# Designing a minibinder for a DUF4825 protein

The target is a DUF4825 domain-containing protein from Peptoniphilaceae, and the binder is a 73-residue minibinder.

Target sequence: MKKFWVFLLLFLVACSPAKEENYQTIEKPEMNRAPLQGRWIVTNVQYLADDSKDPAAIVGSDAFFSSNVALFHDQRTDYPSYTVRKGSTDYFMKLRYNMTKEQVGITAEKLFVIDVYDGETLLFTVFREKEDIAYIDLYGNLMQLVKTKKGLDDRQVEDLLDGAVPEKKYYSSNPGK

Starting binder: MPRKPPGHDVYVVFLDEDGDEGAAILYAKKGSDAEEVARELLEAYEFTGSIELLRVEDPEAAEEAIREFYERL

The two are predicted to dock like this:
Amino acid sequence: MKKFWVFLLLFLVACSPAKEENYQTIEKPEMNRAPLQGRWIVTNVQYLADDSKDPAAIVGSDAFFSSNVALFHDQRTDYPSYTVRKGSTDYFMKLRYNMTKEQVGITAEKLFVIDVYDGETLLFTVFREKEDIAYIDLYGNLMQLVKTKKGLDDRQVEDLLDGAVPEKKYYSSNPGK
Amino acid sequence: MPRKPPGHDVYVVFLDEDGDEGAAILYAKKGSDAEEVARELLEAYEFTGSIELLRVEDPEAAEEAIREFYERL
Repeated sequence: MKKFWVFLLLFLVACSPAKEENYQTIEKPEMNRAPLQGRWIVTNVQYLADDSKDPAAIVGSDAFFSSNVALFHDQRTDYPSYTVRKGSTDYFMKLRYNMTKEQVGITAEKLFVIDVYDGETLLFTVFREKEDIAYIDLYGNLMQLVKTKKGLDDRQVEDLLDGAVPEKKYYSSNPGK
Repeated sequence: MPRKPPGHDVYVVFLDEDGDEGAAILYAKKGSDAEEVARELLEAYEFTGSIELLRVEDPEAAEEAIREFYERL
């Protein structure tokens, strides 16, 4: 009797797996804002690749997203385009990291999955759990992002990005570089 | 990854937010409520406007419908 139940459970796990697409997708809505609109700060590291950089050097870094710019670390585009999917956390964590959501420490059953492109080149994948909580993949590391402020428009985000350069930008011939 | 996932239908989503008109392409699972799916995905943009959906055969037909829409504006 108990073997029958174990056999049934194994059947469900083995036979109803991450088969075909377990998500819905919207491509590049024409809007004057991004699906990650704002400034975000790295607050934690959920997963490390074997040859990743020191996590302590990454916590506190900023990410910026608007209709006109996407920036995180050494990856920047002034012509971002966004594709948004929504689907199972376990599906995406298994696909990308071969892990369950519990193993990566993400509690939501579903995520927004936002691919950030420069033309045809994928720069970032960002998993958005809540309005103010997301996770960004960079070089195989998965890092938690927290949004710093709600309701920022494109100019406000871009002003914050510019302010991340040295205070002497009035005297700089090449600000932000 | 293929542009249209297997087992999905293709829609054009016409967006209107305070007179600002736009369009998008939606891939929704067969049998789902496509309007609800679109609204759910647009929450990532904090969209609060109205939408209208047009089912099309494939992504290329969606792009053609979007071009025709903008040509009429």

The site follows target residues E21 to P35, including a strand at T25–E27, and takes in nearby V84–K86, F112 and R128. The binder's second strand pairs with that target strand, and its first helix lies alongside.

All structures here, and all judgments of whether binding rises, falls or holds, are computed rather than measured. Each design is made from and compared with the template, the best design so far.

## 1. L42S and E43D

Together, L42S and E43D are expected to reduce affinity sharply. Binder L42 rests against target I26 and P29, while binder E43 only grazes target F112. The edited binder cannot be placed reliably, so its contacts are unknown. Trading leucine for a small polar serine plausibly removes hydrophobic support.

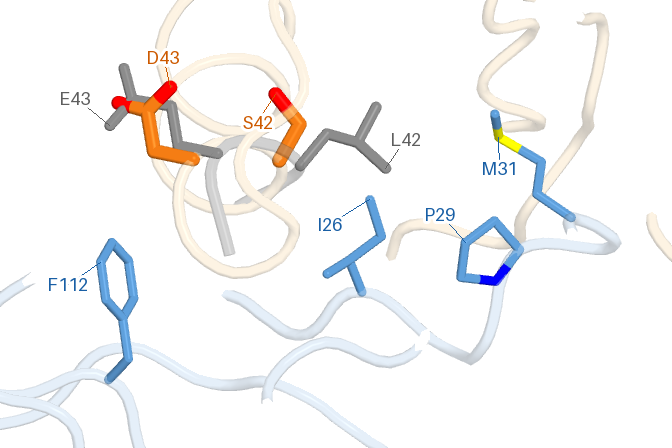
L42S and E43D near target I26, P29, M31 and F112, with old side chains gray, new ones orange and target residues blue. Only one of the repeated predictions is pictured each time, with dashes for its possible hydrogen bonds; a bond that most other predictions lack is treated as absent in the text.

## 2. Y27F, K29L and Y45F

With Y27F, K29L and Y45F, predicted affinity is higher. Binder F27 keeps the backbone pairing with target T25 but loses tyrosine's hydrogen bond to target E27. Binder L29 holds target Q24 as lysine did, and F45 adds target I26 to its largely nonpolar surroundings. Binder E63 also gains a salt bridge to target K28. No single edit can take the credit, and all three enter the template.

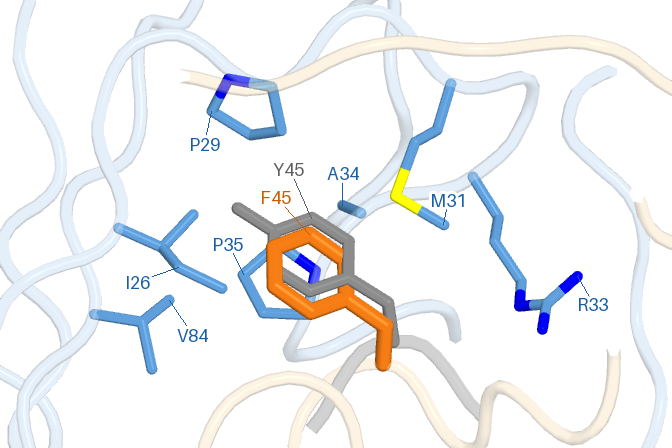
Y45F among target I26, P29, M31, R33, A34, P35 and V84.

## 3. E46N and E63L

The predicted effect of E46N and E63L is strongly negative. Binder E46 forms salt bridges with target R128 and K147, whereas asparagine keeps just a hydrogen bond to R128. Leucine at 63 gives up the bridge to target K28, and the binder repositions. The lost charge pairs may contribute, though neither edit is tested alone.

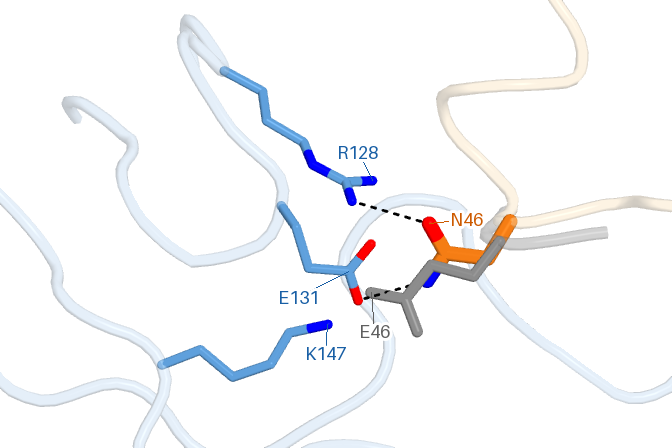
E46N beside target R128, E131 and K147.

## 4. L41E and A44M

L41E with A44M gives much lower predicted affinity. Binder L41 lies across target T25, I26, R85 and K86, and A44 sits against target F112. No dependable complex emerges after the edits. Burying a charge at 41 is probably costly, and the longer methionine may also fit poorly.

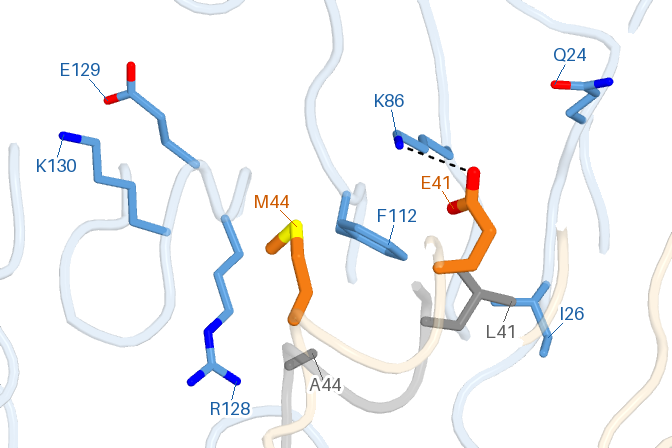
L41E and A44M near target Q24, I26, K86, F112 and R128.

## 5. A44P and F45Y

A44P and F45Y are expected to enhance affinity. Binder P44 keeps alanine's contact with target F112 and its backbone hydrogen bond to target R128, and adds target P35. Its compact ring may suit this nonpolar spot. The restored Y45 still meets target P29, M31, A34 and P35. The gain comes even though binder E46 and E63 lose their salt bridges, so those bridges appear dispensable. Both edits join the template.

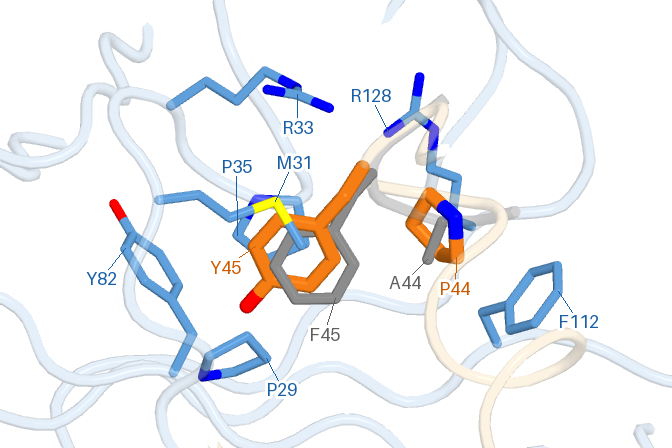
F45Y and A44P with target P29, M31, R33, P35, F112 and R128.

## 6. P2R and L29H

Predicted affinity rises with P2R and L29H. Binder P2 has no lasting target contact, whereas arginine forms a salt bridge with target E27. Histidine at 29 keeps leucine's contacts with target N22 and Q24 and adds a hydrogen bond to the N22 backbone. Either new polar partnership could explain the gain, and both edits are carried forward.

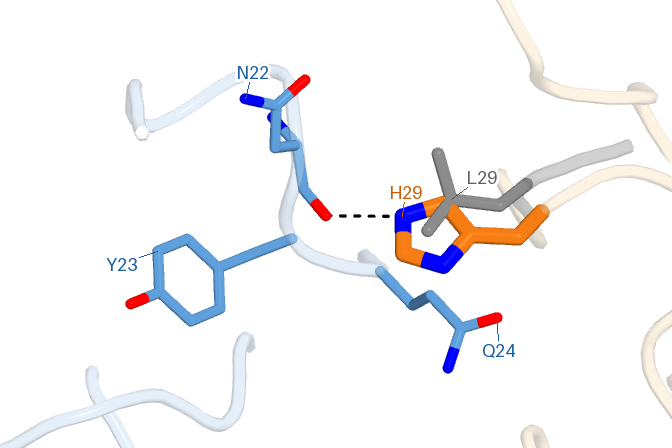
L29H beside target N22, Y23 and Q24.

## 7. V13W and H29L

For V13W and H29L, the predicted effect is strongly negative. Tryptophan makes fuller contact with target I26 than valine does, but binder L42 loses target P29, and leucine at 29 lacks histidine's hydrogen bonds to target N22 and Q24. Since earlier templates tolerate L29, crowding by tryptophan is a reasonable suspect. The template stays.

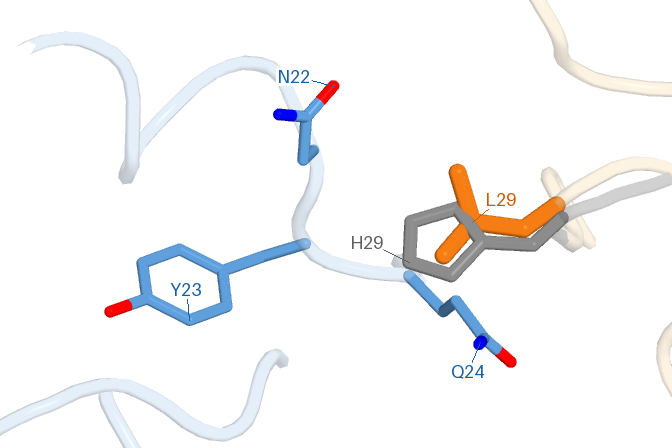
H29L beside target N22, Y23 and Q24.

## 8. A24S, I25V and V37L

A24S, I25V and V37L are expected to reduce affinity greatly. Binder S24 stays against target I26 and P29 and adds a hydrogen bond to the target E27 backbone, while V25 and L37 keep their predecessors' contacts. However, binder A23 loses its backbone bond to target E30, and L15 leaves target M31. A hydroxyl in this nonpolar spot may disturb the strand pairing.

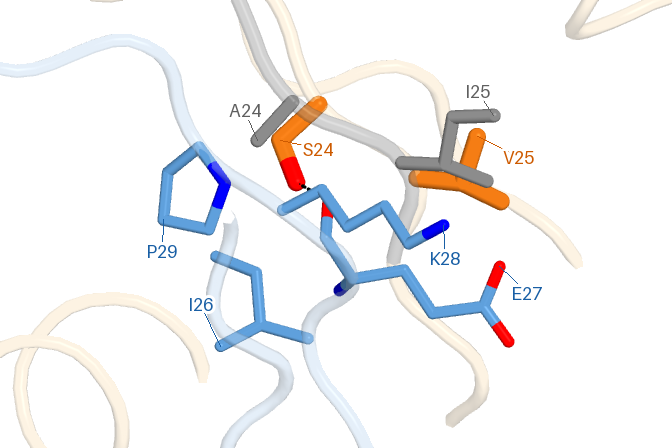
A24S and I25V along target I26, E27, K28 and P29.

## 9. R2K, P5R and P44L

Predicted affinity is lower with R2K, P5R and P44L. Lysine at 2 fails to keep the salt bridge to target E27, although binder R5 gains a hydrogen bond to target T25. Binder L44 reaches target I114 but loses the backbone bond to target R128. The added contacts apparently do not repay those lost.

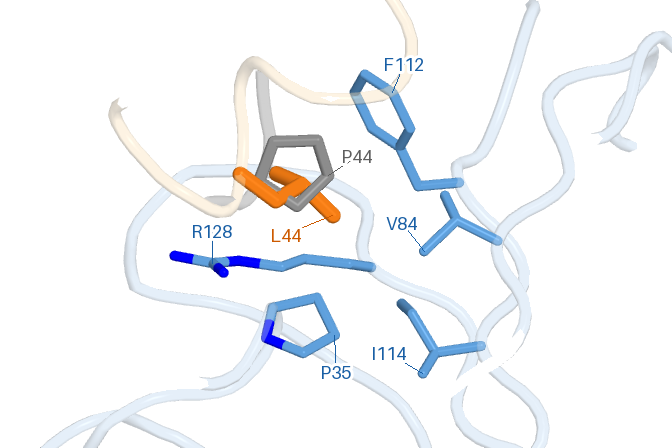
P44L among target P35, V84, F112, I114 and R128.

## 10. L41F and L42K

L41F and L42K have a large negative predicted effect. Phenylalanine extends position 41's reach to target V84 and F112, but lysine at 42 abandons target I26 and P29, and the binder settles differently. As in design 1, losing leucine at 42 may matter, though the bulkier F41 could also displace the helix.

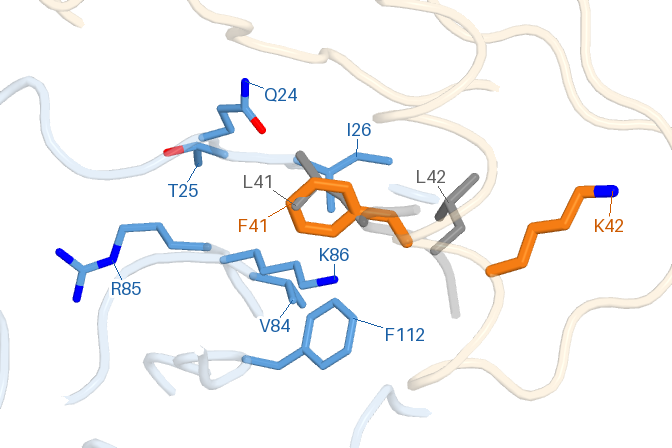
L41F and L42K near target I26, V84, R85, K86 and F112.

## 11. E21R and L26W

With E21R and L26W, predicted affinity falls steeply. Binder position 21 only brushes target E30 with either side chain. Tryptophan at 26 presses against target Q24, T25 and I26, where leucine makes little contact. Meanwhile, the backbone bond from binder A23 to target E30 disappears, suggesting that the large ring disturbs the paired strands.

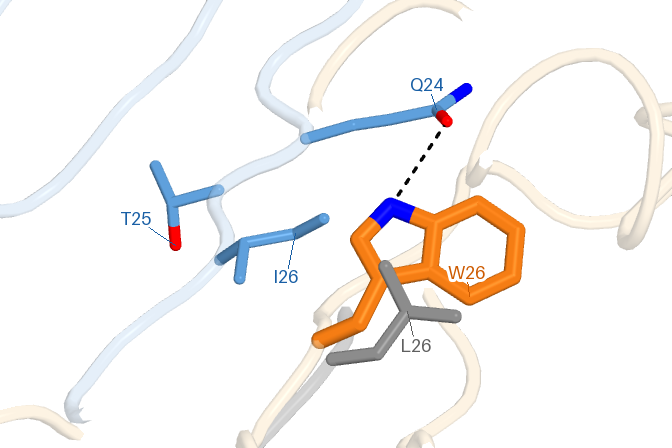
L26W against target Q24, T25 and I26.

## 12. E21Y and S32W

E21Y and S32W are expected to reduce affinity. Binder Y21 remains marginal to target E30, while W32 makes fuller contact with target Q24 than serine does. Binder H8 and H29 lose their hydrogen bonds to the backbone of target E21 and N22, respectively, perhaps because tryptophan crowds this polar end of the site.

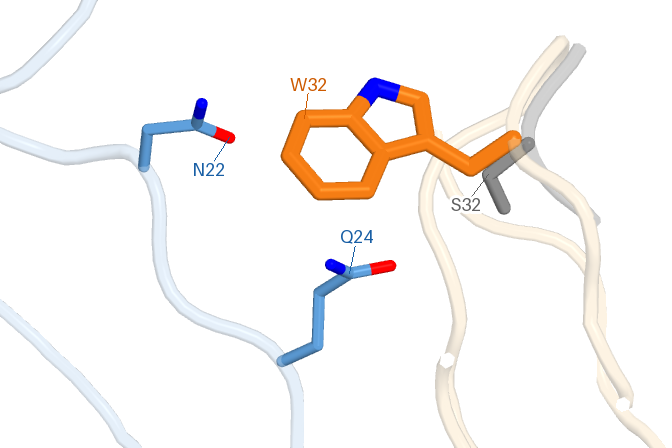
S32W near target N22 and Q24.

## 13. L41E and E46Q

Predicted affinity is far lower for L41E with E46Q. Glutamine at 46 replaces a like-charge encounter with target E131 by a hydrogen bond, which looks favorable. Glutamate at 41 bonds to the target K86 backbone but loses leucine's packing against target Q24, T25 and K86. Together with design 4, this suggests that position 41 suits a nonpolar side chain.

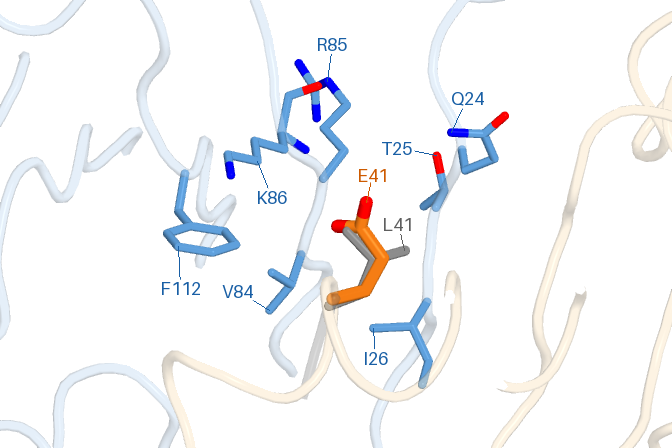
L41E among target Q24, T25, I26, R85 and K86.

## 14. A24L and L42V

The pair A24L and L42V is expected to reduce affinity substantially. Both original residues touch target I26 and P29. Afterward, binder L24 touches only I26, V42 has no persistent target contact, and the binder moves. Both replacements are hydrophobic, so size and shape probably matter here too.

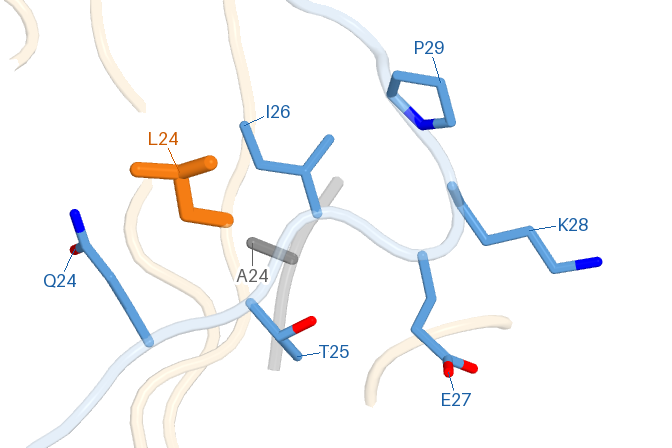
A24L beside target I26, E27, K28 and P29.

## 15. F27I and E43I

F27I and E43I leave predicted affinity essentially unchanged. Binder I27 keeps the backbone pairing with target T25 but loses the ring's contacts with target T25 and E27. Isoleucine at 43 meets target F112 as glutamate does. Both positions seem to allow some variation, unless the effects cancel. The template is retained.

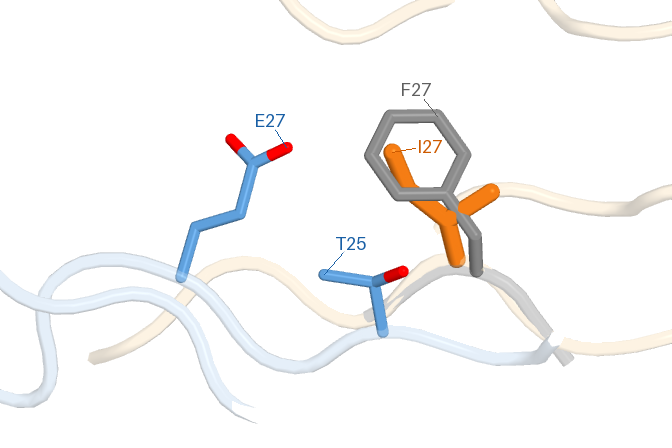
F27I beside target T25 and E27.

## 16. L26F and E43A

The predicted effect of L26F and E43A is negative. Phenylalanine gains contact with target I26, while the short alanine scarcely reaches target F112. Binder H8 loses its bonds to the target E21 and Y23 backbone, and A23 loses its bond to target E30. That last loss echoes design 11, again hinting that a ring at 26 strains the pairing.

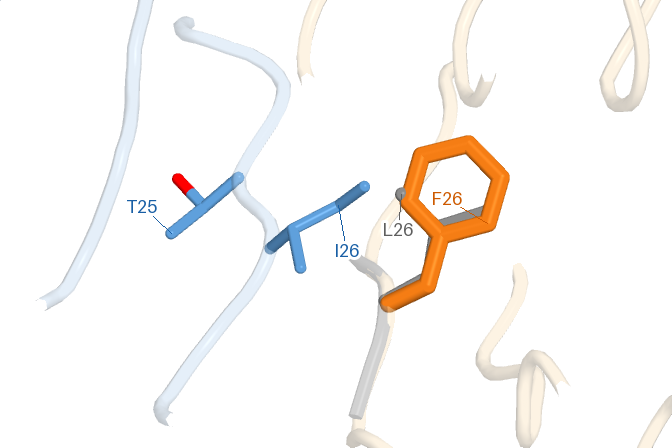
L26F beside target T25 and I26.

## 17. L15I, F27M and A28F

L15I, F27M and A28F lower predicted affinity. Binder I15 still touches target M31, M27 keeps only the backbone pairing with target T25, and F28 leans against target Q24. Hydrogen bonds to the backbone of target E21, N22 and E30 vanish. Design 15 tolerates losing the ring at 27, so added bulk at 28 is a plausible cause, though unproven.

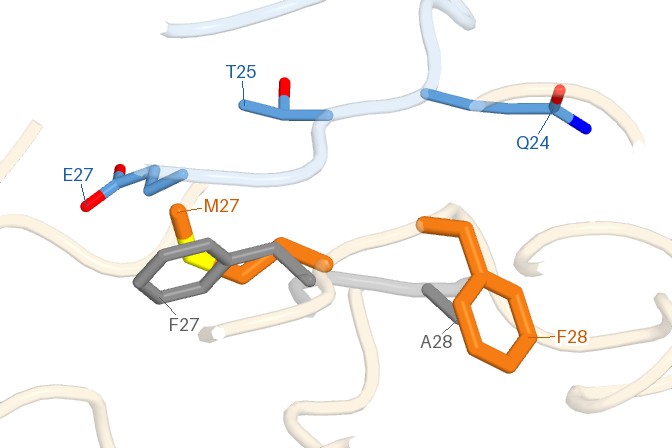
F27M and A28F near target Q24, T25 and E27.

## 18. H29P and P44L

With H29P and P44L, predicted affinity is much lower. Proline has neither a backbone NH nor a polar side chain, and position 29 loses its hydrogen bonds to target N22 and Q24. Binder L44 again reaches target I114 while giving up the backbone bond to target R128. Both edits may contribute.

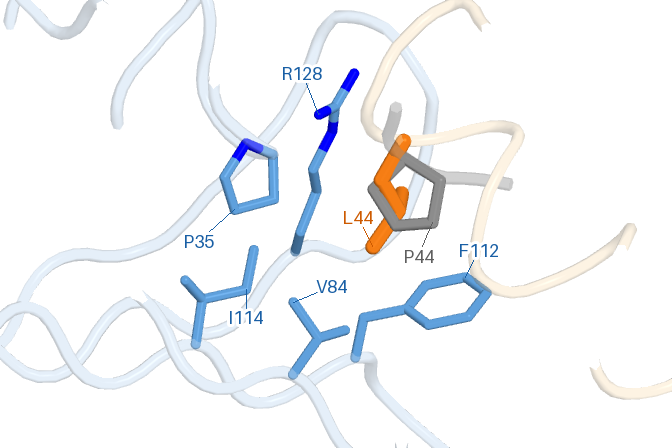
P44L among target P35, V84, F112, I114 and R128.

## The final design

Design 6 is the best overall, with a confidently modelled interface and much higher predicted affinity than the start. Its net edits are P2R, Y27F, K29H and A44P.

Final binder: MRRKPPGHDVYVVFLDEDGDEGAAILFAHKGSDAEEVARELLEPYEFTGSIELLRVEDPEAAEEAIREFYERL

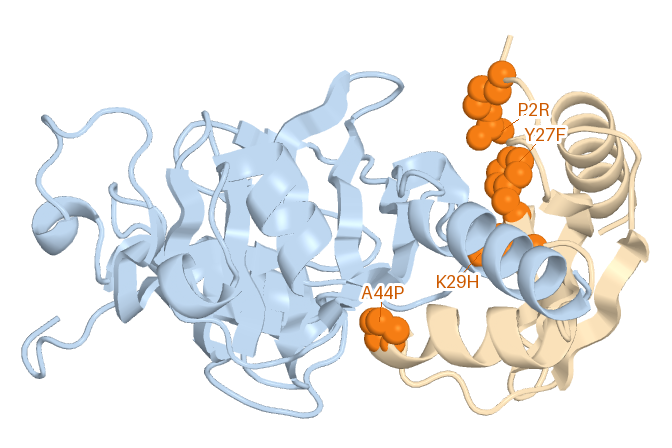
The final complex, with the target pale blue, the binder pale orange and side chains that differ from the start as orange spheres.

## What this target wants

The predictions favor intact backbone pairing of binder positions 23, 25 and 27 with target E30, E27 and T25. Beside it they favor a nonpolar core: small A24 and leucines 41 and 42 around target I26, compact P44 against target P35 and F112, and an aromatic residue at 45 against target P29 and M31. At the edges, they favor arginine at 2 for target E27 and histidines at 8 and 29 for the backbone of target E21–Q24.

Because edits come in groups, these preferences are inferences. The predictions argue against charge at binder positions 41 and 42, a shorter side chain at 42, leucine at 44, proline at 29, and large rings at 13, 26, 28 or 32. Extra contact from a bulky side chain repeatedly coincides with lost hydrogen bonds and lower predicted affinity.